# Fitting a minibinder to a helical surface of GrpE

This site on GrpE, from Candidatus Kerfeldbacteria, poses a problem of fit. Its helices expose aromatic and aliphatic side chains interspersed with polar groups, so a binder must cover an uneven, greasy surface without crowding it or stranding a hydrogen-bonding group.

Target sequence: MTYTMSTDDNKTSQDPFDPIADQPNDEADTRKTAKAKKKDELVTLKEQCAEYLGGWQRARADYDNLQRETTRRIGETIRHANEEFILELLPMADYFSYAFKGVPEEDRGSDWLTGIEHIQTNFMRIMESHGVTPIETVGQPFDPHVHEALEEVAGGESGIIAEEVAAGFKLNDKVIRIAKVKIYK

Starting minibinder: GPPQRFLIDAFREIRDLLEAGDEREARRVIRSIEREFGVDVSEDVEGVPDEQRPYAEMIALFVKVYLRVFG

The two are predicted to dock like this:
């Protein structure tokens, strides 16, 4: 009796369907042969179950991997759209530096500068809510991955950043604008 | 999302008008958005020098509309 599984007569890789014909035997050998056939059928069924389980586990792993990849791709699309949004906002940060340029020292603390500083604070809170962080500069060691040195100056520890010329920013740990700095020689 | 895209498109339009020197049209767009969202940026930019004021208005508008919609 063959089981009606669709893969029945053709064994694959190690071919578990090696149908060795039984030798003719007396009654004692016939009974032992019948017991051996039942044992062989049980082994074959266990091997088929293990094969289906392995296939099912592999298919489940493939599905799980596809689900993770799909989630990752959706996240990348959202991050990319967010990046475009943030890149359009970065010029606003530069404008605040321009707005403070040339202000006489006696005008510092005036109502309009306080108003601009309030706007700047709220703007940076929006930027931070999207995962933007400023790149640290003054007092930090120069790191060419996040800083660009425009000039070397005297008066400090060699390789330490002396001044920030232009702010740099990261978005979710990705540098989206490098910080431009002066470093000590 | 679509509301963030609206805000960035409006900001981009105002910025482009200011960079082109069309301050009158930039201010008209700012006032239109103020009316639509029920915000007013005049106190936020009070005393800002004339050359910086339109840019300050643009940024204050963006912040106030953002906080009204998403805050």
């Amino acid at each position: 009796m063959t089981y009606t599984m669709s893969t029945d007569d053709n064994k694959t890789s190690q071919d578990p369907f090696d149908p060795i014909a039984d030798q003719p035997n007396d009654e004692a050998d016939t009974r032992k042969t019948a017991k051996a056939k039942k044992k062989d059928e049980l082994v074959t069924l266990k091997e088929q179950c293990a094969e289906y389980l392995g296939g099912w586990q592999r298919a489940r792993a493939d599905y799980d991997n596809l689900q993770r990849e799909t989630t990752r791709r959706i996240g990348e699309t959202i991050r990319h759209a967010n990046e475009e949004f943030i890149l359009e906002l970065l010029p606003m940060a530069d404008y605040f530096s321009y707005a403070f340029k040339g202000v006489p020292e006696e005008d510092r603390g005036s109502d309009w500068l306080t108003g601009i500083e309030h706007i700047q604070t709220n703007f940076m809170r929006i930027m931070e809510s999207h995962g933007v962080t400023p790149i640290e500069t003054v007092g930090q060691p120069f790191d060419p991955h996040v800083h660009e040195a425009l000039e070397e100056v005297a008066g400090g520890e060699s390789g330490i950043i002396a001044e920030e010329v232009a702010a740099g920013f990261k978005l979710n740990d990705k540098v989206i604008r490098i910080a431009k700095v002066k470093i000590y020689k | 999302g679509p509301p963030q895209r609206f805000l960035i498109d409006a900001f981009r339009e105002i910025r482009d008008l200011l960079e082109a020197g069309d301050e009158r049209e930039a201010r008209r767009v700012i006032r239109s958005i103020e009316r639509e969202f029920g915000v007013d940026v005049s106190e936020d930019v009070e005393g800002v020098p004339d050359e910086q004021r339109p840019y300050a208005e643009m940024i204050a508008l963006f912040v106030k509309v953002y906080l009204r919609v998403f805050g």

Every structure and outcome here is computed by a predictive model, not measured in an assay. Mutations are always in the binder, which ends at residue 71; higher numbers belong to GrpE.

## Step 1: Val48Ala

Val48Ala is predicted to be neutral, so the starting design remains the running best. Valine in this binder loop touches GrpE's Trp112 and Ile116, while alanine reaches only Trp112. The Ile116 contact appears dispensable here.

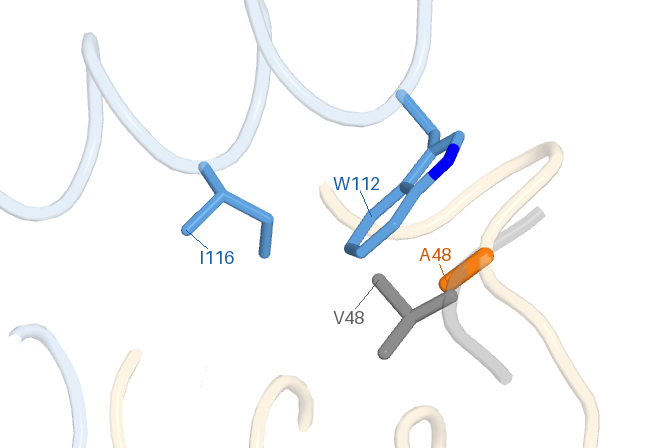
Val48Ala beside GrpE Trp112 and Ile116, with the old side chain gray, the new one orange and target residues blue. These views use one predicted model apiece and draw its polar contacts as dashes; the description keeps to bonds found in a majority of the models.

## Step 2: Ile59Leu

With Ile59Leu, predicted affinity increases, and the mutation is carried forward. In helix 4, isoleucine meets the target's Met92, Phe96 and Ile119; leucine keeps Met92 and Phe96. No added contact explains the gain, though leucine, branching farther from the backbone, may suit the helix and pocket better.

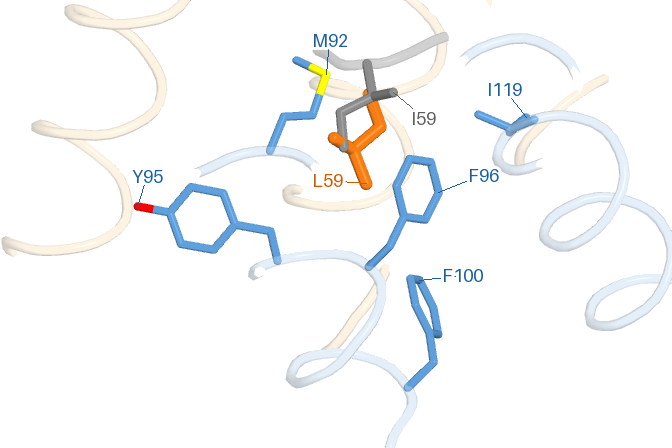
Ile59Leu near GrpE Met92, Tyr95, Phe96 and Ile119.

## Step 3: Leu7Phe + Asp44Phe

Leu7Phe + Asp44Phe underperforms in silico and is dropped. Position 7 in helix 1, previously without a steady partner, now brushes GrpE's Phe85. Position 44 in helix 3 goes from grazing Ile119 to resting against it. The added hydrophobic contact does not explain the loss, and neither mutation can be singled out.

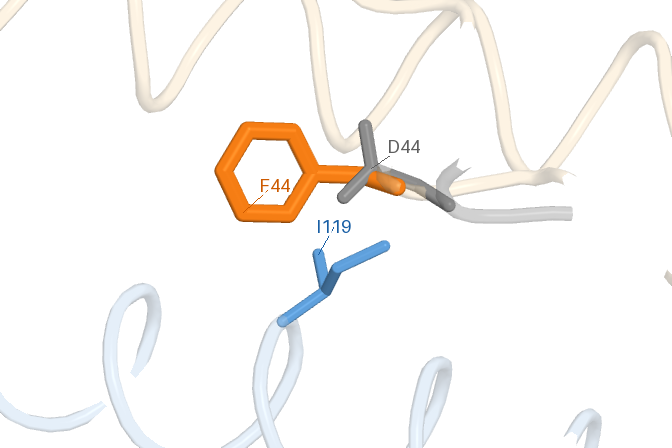
Asp44Phe beside GrpE Ile119.

## Step 4: Tyr66Leu

Tyr66Leu leaves predicted affinity about the same and is not kept. The helix 4 tyrosine touches GrpE's Phe85 and Ile126 and hydrogen-bonds to His130. Leucine cannot make that bond and lies against Phe85, Leu89 and Phe123 instead, so new nonpolar contacts may offset the loss.

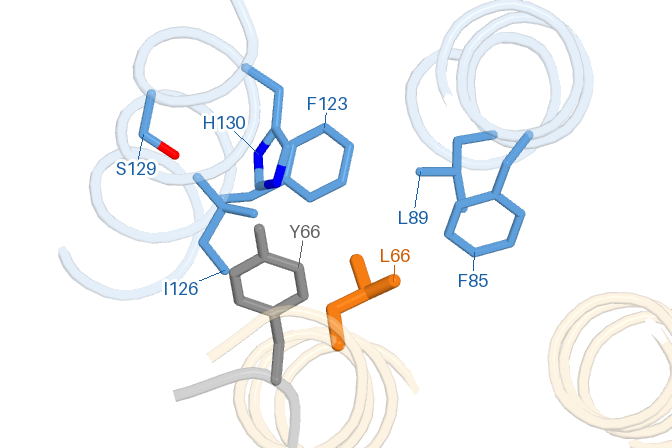
Tyr66Leu among GrpE Phe85, Leu89, Phe123, Ile126 and His130.

## Step 5: Val48Leu + Phe62Trp

Val48Leu + Phe62Trp outperforms the running best in silico and replaces it. In helix 4, tryptophan retains phenylalanine's contacts with the target's Phe85, Leu89, Met92 and Phe123 and extends to Ile126, plausibly filling this hydrophobic patch more fully. Leu48 keeps Trp112 but loses Ile116. Elsewhere, the binder's Glu51 and Tyr55 engage GrpE's Tyr98. The credit belongs to the pair.

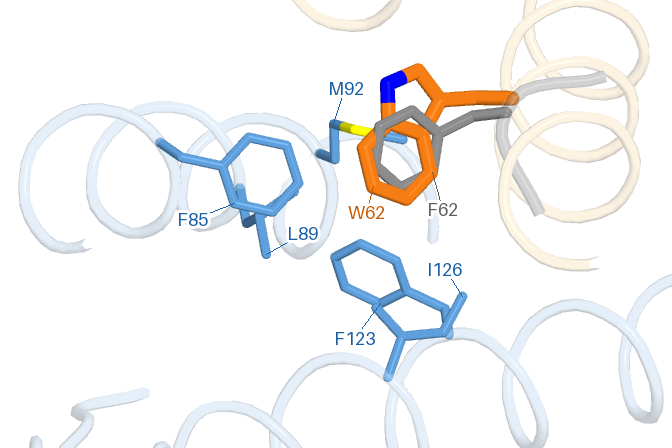
Phe62Trp among GrpE Phe85, Leu89, Met92, Phe123 and Ile126.

## Step 6: Asp44Phe

Asp44Phe alone is predicted to be strongly deleterious and is rejected. In the running best, Asp44 lies against GrpE's Ile119 and forms a backbone-to-backbone hydrogen bond with Ile116. The mutant has no reliable binding pose. A bulky ring may hinder this close approach of the chains.

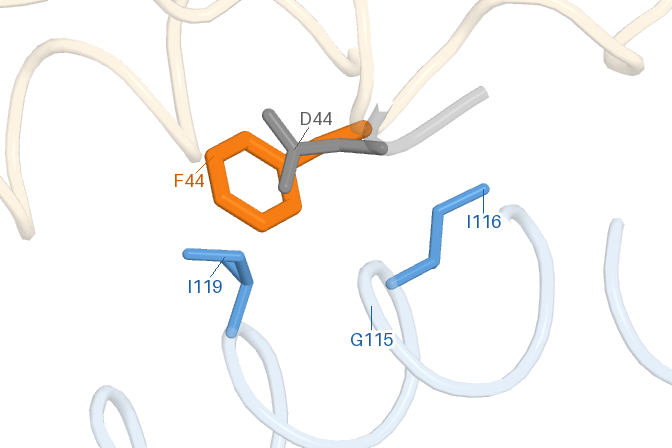
Asp44Phe near GrpE Gly115, Ile116 and Ile119.

## Step 7: Leu48Ala

Predicted affinity decreases with Leu48Ala, so leucine stays. Both residues touch the target's Trp112, but the binder's Tyr55 loses Tyr98 in the mutant. Since alanine matched valine earlier, leucine may offer useful reach that both shorter side chains lack, although the backgrounds differ.

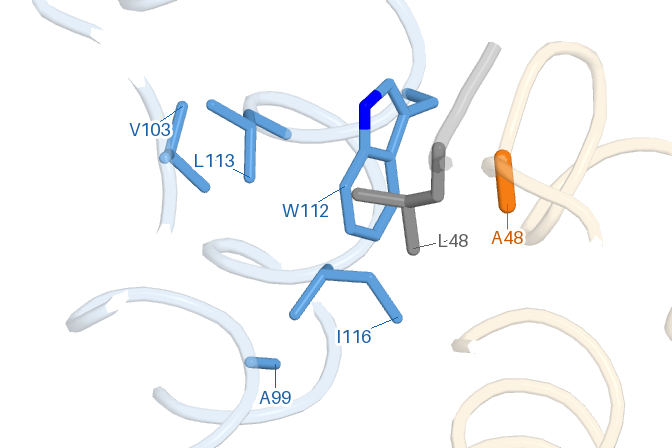
Leu48Ala near GrpE Trp112, Leu113 and Ile116.

## Step 8: Ala56Tyr

Ala56Tyr underperforms by a wide margin in silico and is discarded. The helix 4 alanine only grazes GrpE's Ile116, and tyrosine yields no dependable model of the complex. A light contact need not mean spare room: the ring probably does not fit.

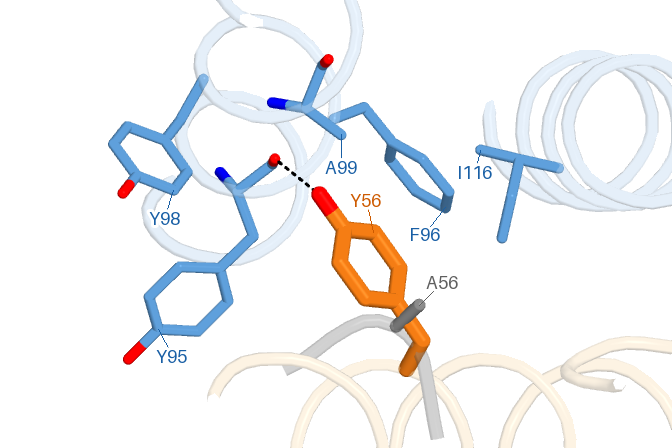
Ala56Tyr near GrpE Tyr95, Phe96, Ala99 and Ile116.

## Step 9: Gly47Val + Glu51Val

For Gly47Val + Glu51Val, predicted affinity decreases sharply, and neither loop mutation is kept. Position 47 skims the target's Trp112 before and after, while Val51 loses glutamate's hydrogen bond to Tyr98 and finds no steady partner. The binder shifts, and its Tyr55 and Leu59 lose contacts. The missing bond, the loss of glycine's flexibility or both could be responsible.

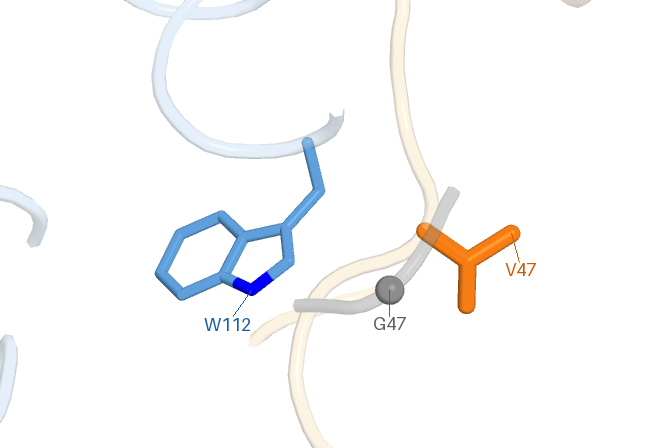
Gly47Val beside GrpE Trp112.

## Step 10: Arg12Asn

Arg12Asn is predicted to be beneficial and joins the running best. Arginine in helix 1 forms a salt bridge with GrpE's Glu88, which asparagine hardly reaches. The contacts do not explain the gain, but an exposed salt bridge can be worth little when water competes for both charges.

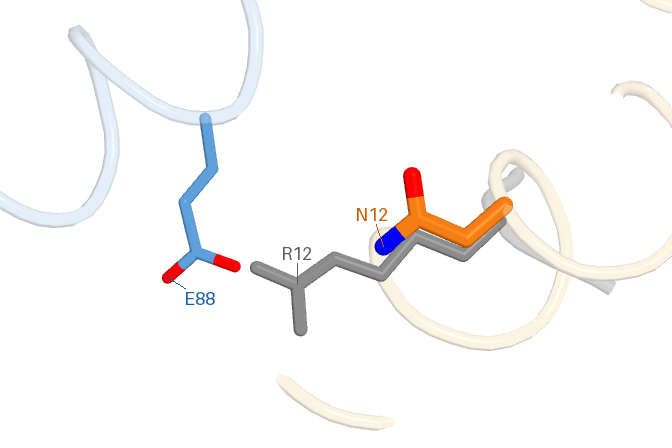
Arg12Asn beside GrpE Glu88.

## Step 11: Tyr55Phe

Tyr55Phe brings a large decrease in predicted affinity, so tyrosine remains. This helix 4 residue touches the target's Tyr95 and Tyr98, whereas phenylalanine holds only Tyr95. The hydrogen bonds made by the binder's Asp44 and Glu51 also vanish. The hydroxyl may help position this region, although it has no evident hydrogen bond to GrpE.

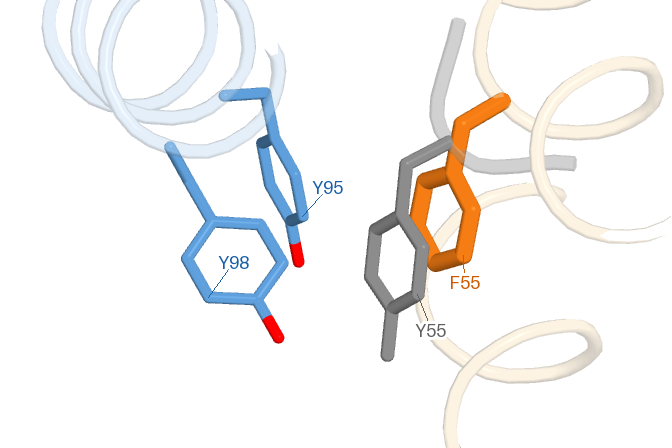
Tyr55Phe beside GrpE Tyr95 and Tyr98.

## Step 12: Gln4Arg + Asp44Phe

Gln4Arg + Asp44Phe falls far below the running best in silico and is set aside. In helix 1, arginine touches GrpE's Phe85 just as glutamine does. Phe44 meets His118 and Ile119, but the backbone bond to Ile116 disappears, as does the Glu51 bond to Tyr98. Asp44Phe is the likelier cause, given step 6.

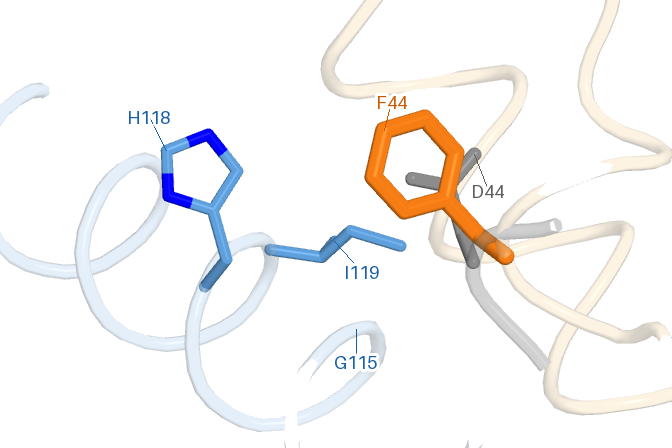
Asp44Phe near GrpE Gly115, His118 and Ile119.

## Step 13: Ile8Leu + Tyr66Leu

Ile8Leu + Tyr66Leu is predicted to be highly deleterious and is not adopted. Ile8 in helix 1 sits against the target's Phe85, Glu88 and Leu89, while Tyr66 touches Ile126 and bonds to His130. The double mutant cannot be placed with confidence. Tyr66Leu was neutral earlier, so Ile8Leu, the changed background or both may be at fault.

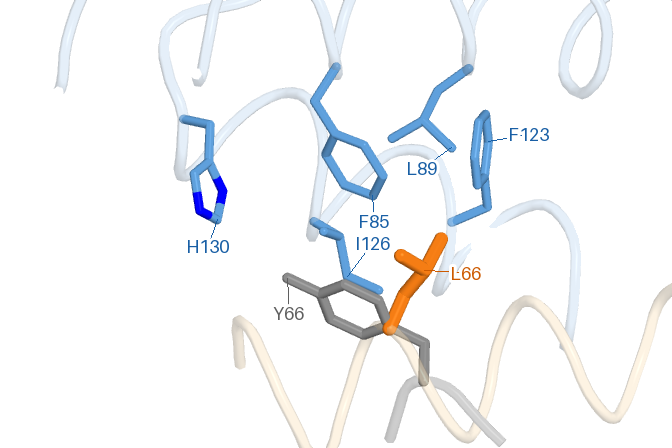
Tyr66Leu among GrpE Phe85, Leu89, Ile126 and His130.

## Step 14: Tyr66Phe

Predicted affinity decreases steeply with Tyr66Phe, leaving the running best unchanged. Phenylalanine lacks the hydroxyl that bonds to GrpE's His130, and no trustworthy pose emerges. That bond cannot be universally required, since leucine was tolerated in step 4. It may matter more now that Trp62 occupies the neighboring hydrophobic patch.

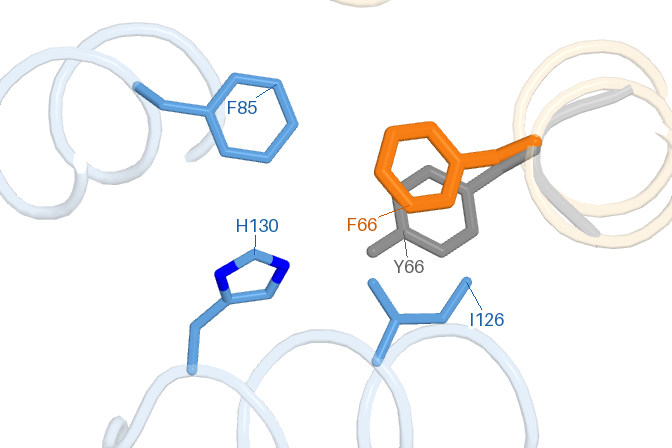
Tyr66Phe laid onto the earlier design's pose, near GrpE Phe85, Ile126 and His130.

## Step 15: Asp44Phe

Asp44Phe, now alongside Asn12, underperforms heavily in silico and is again rejected. The ring lies against the target's Gly115 and Ile119, but the backbone bond to Ile116 is gone. The binder's Ala56 and Leu67 also lose Ile116 and Ile126, respectively, suggesting that the bulk disturbs how helix 4 is seated.

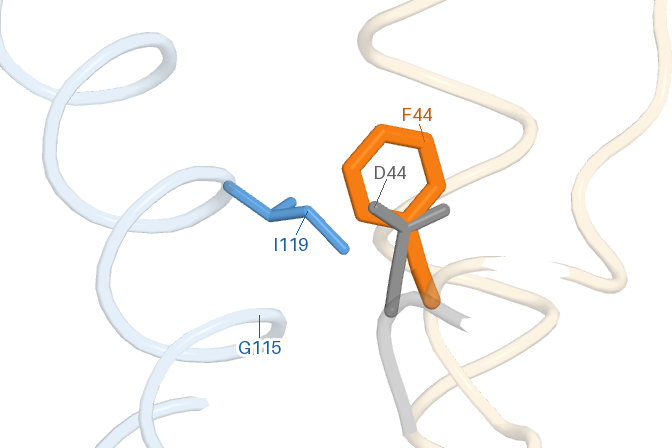
Asp44Phe beside GrpE Gly115 and Ile119.

## Step 16: Met58Ile + Leu59Phe

Met58Ile + Leu59Phe is predicted to be severely deleterious, and both are dropped. In helix 4, Met58 touches GrpE's Tyr95, and Leu59 nestles among Met92, Tyr95 and Phe96. The mutant has no convincing pose. Phenylalanine may overfill the pocket, or branched isoleucine may replace flexible methionine poorly; the pair cannot distinguish these possibilities.

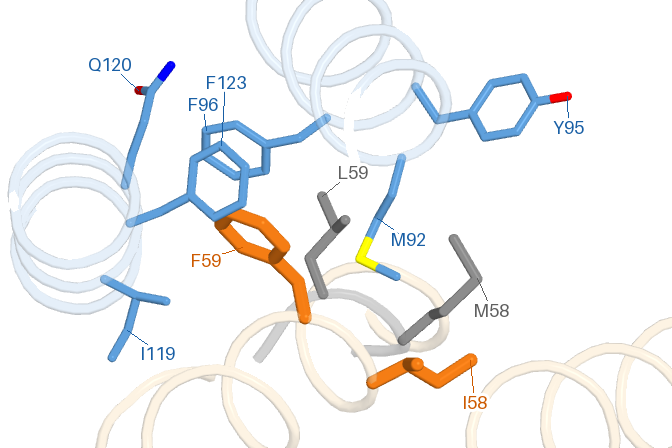
Met58Ile + Leu59Phe near GrpE Met92, Tyr95 and Phe96.

## Step 17: Glu46Arg + Gln52Met

Glu46Arg + Gln52Met lowers predicted affinity greatly and is not retained. Glu46 in the loop lightly touches the target's Trp112, and Gln52 in helix 4 rests against Tyr98 and Ala99. With a charge reversed and an amide removed, the binder's placement becomes uncertain, and the contacts do not reveal which change matters.

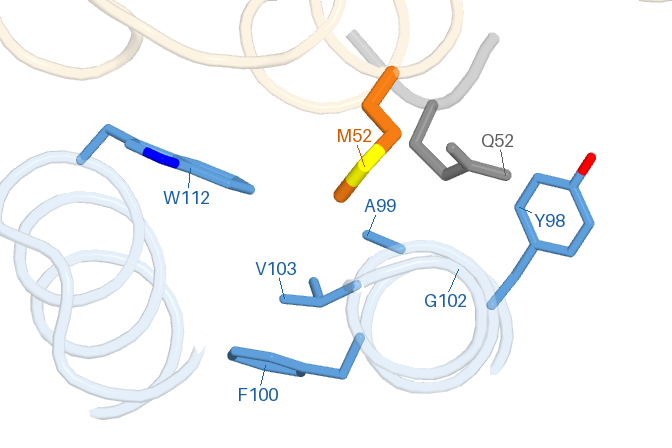
Gln52Met near GrpE Tyr98, Ala99 and Trp112.

## What this GrpE surface asks of a binder

The best design overall comes from step 10 and carries Arg12Asn + Val48Leu + Ile59Leu + Phe62Trp. It far outperforms the starting design in silico, with a confidently modelled interface.

Final sequence: GPPQRFLIDAFNEIRDLLEAGDEREARRVIRSIEREFGVDVSEDVEGLPDEQRPYAEMLALWVKVYLRVFG

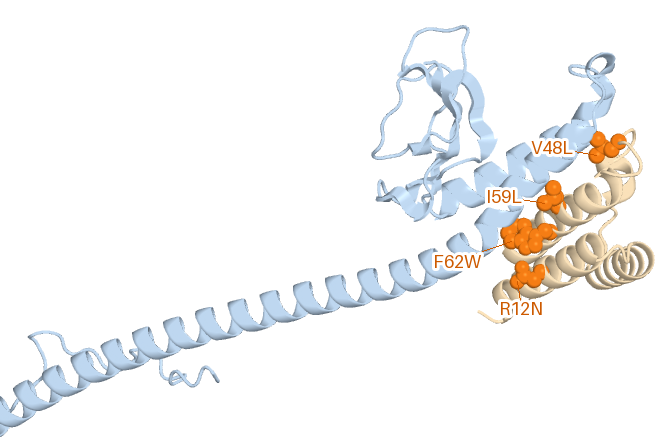
The final complex, with GrpE pale blue, the binder pale orange and side chains that differ from the start as orange spheres.

The predictions favor a closely fitted hydrophobic center on helix 4: leucine at 59 against GrpE's Met92, Tyr95 and Phe96, and a broad aromatic at 62 spanning Phe85, Leu89, Met92, Phe123 and Ile126. Tryptophan's advantage there is seen only together with Leu48, a loop position where leucine is preferred to alanine. The binder's Ile8 and Phe11 extend the nonpolar cover from helix 1.

Around this center, the predictions favor keeping tyrosine at 55 beside GrpE's Tyr95 and Tyr98, tyrosine at 66 toward His130 in the final background, and aspartate at 44 close to Ile116. Glu51 adds a modelled hydrogen bond to Tyr98, though it is never tested alone. At 12, neutral asparagine is preferred to arginine despite the lost salt bridge.

They disfavor aromatic bulk at 44 and 56, and removing the hydroxyl from either Tyr55 or Tyr66. On this surface, extra hydrophobic contact is not enough to raise predicted affinity; it appears to help only when the surrounding fit is preserved.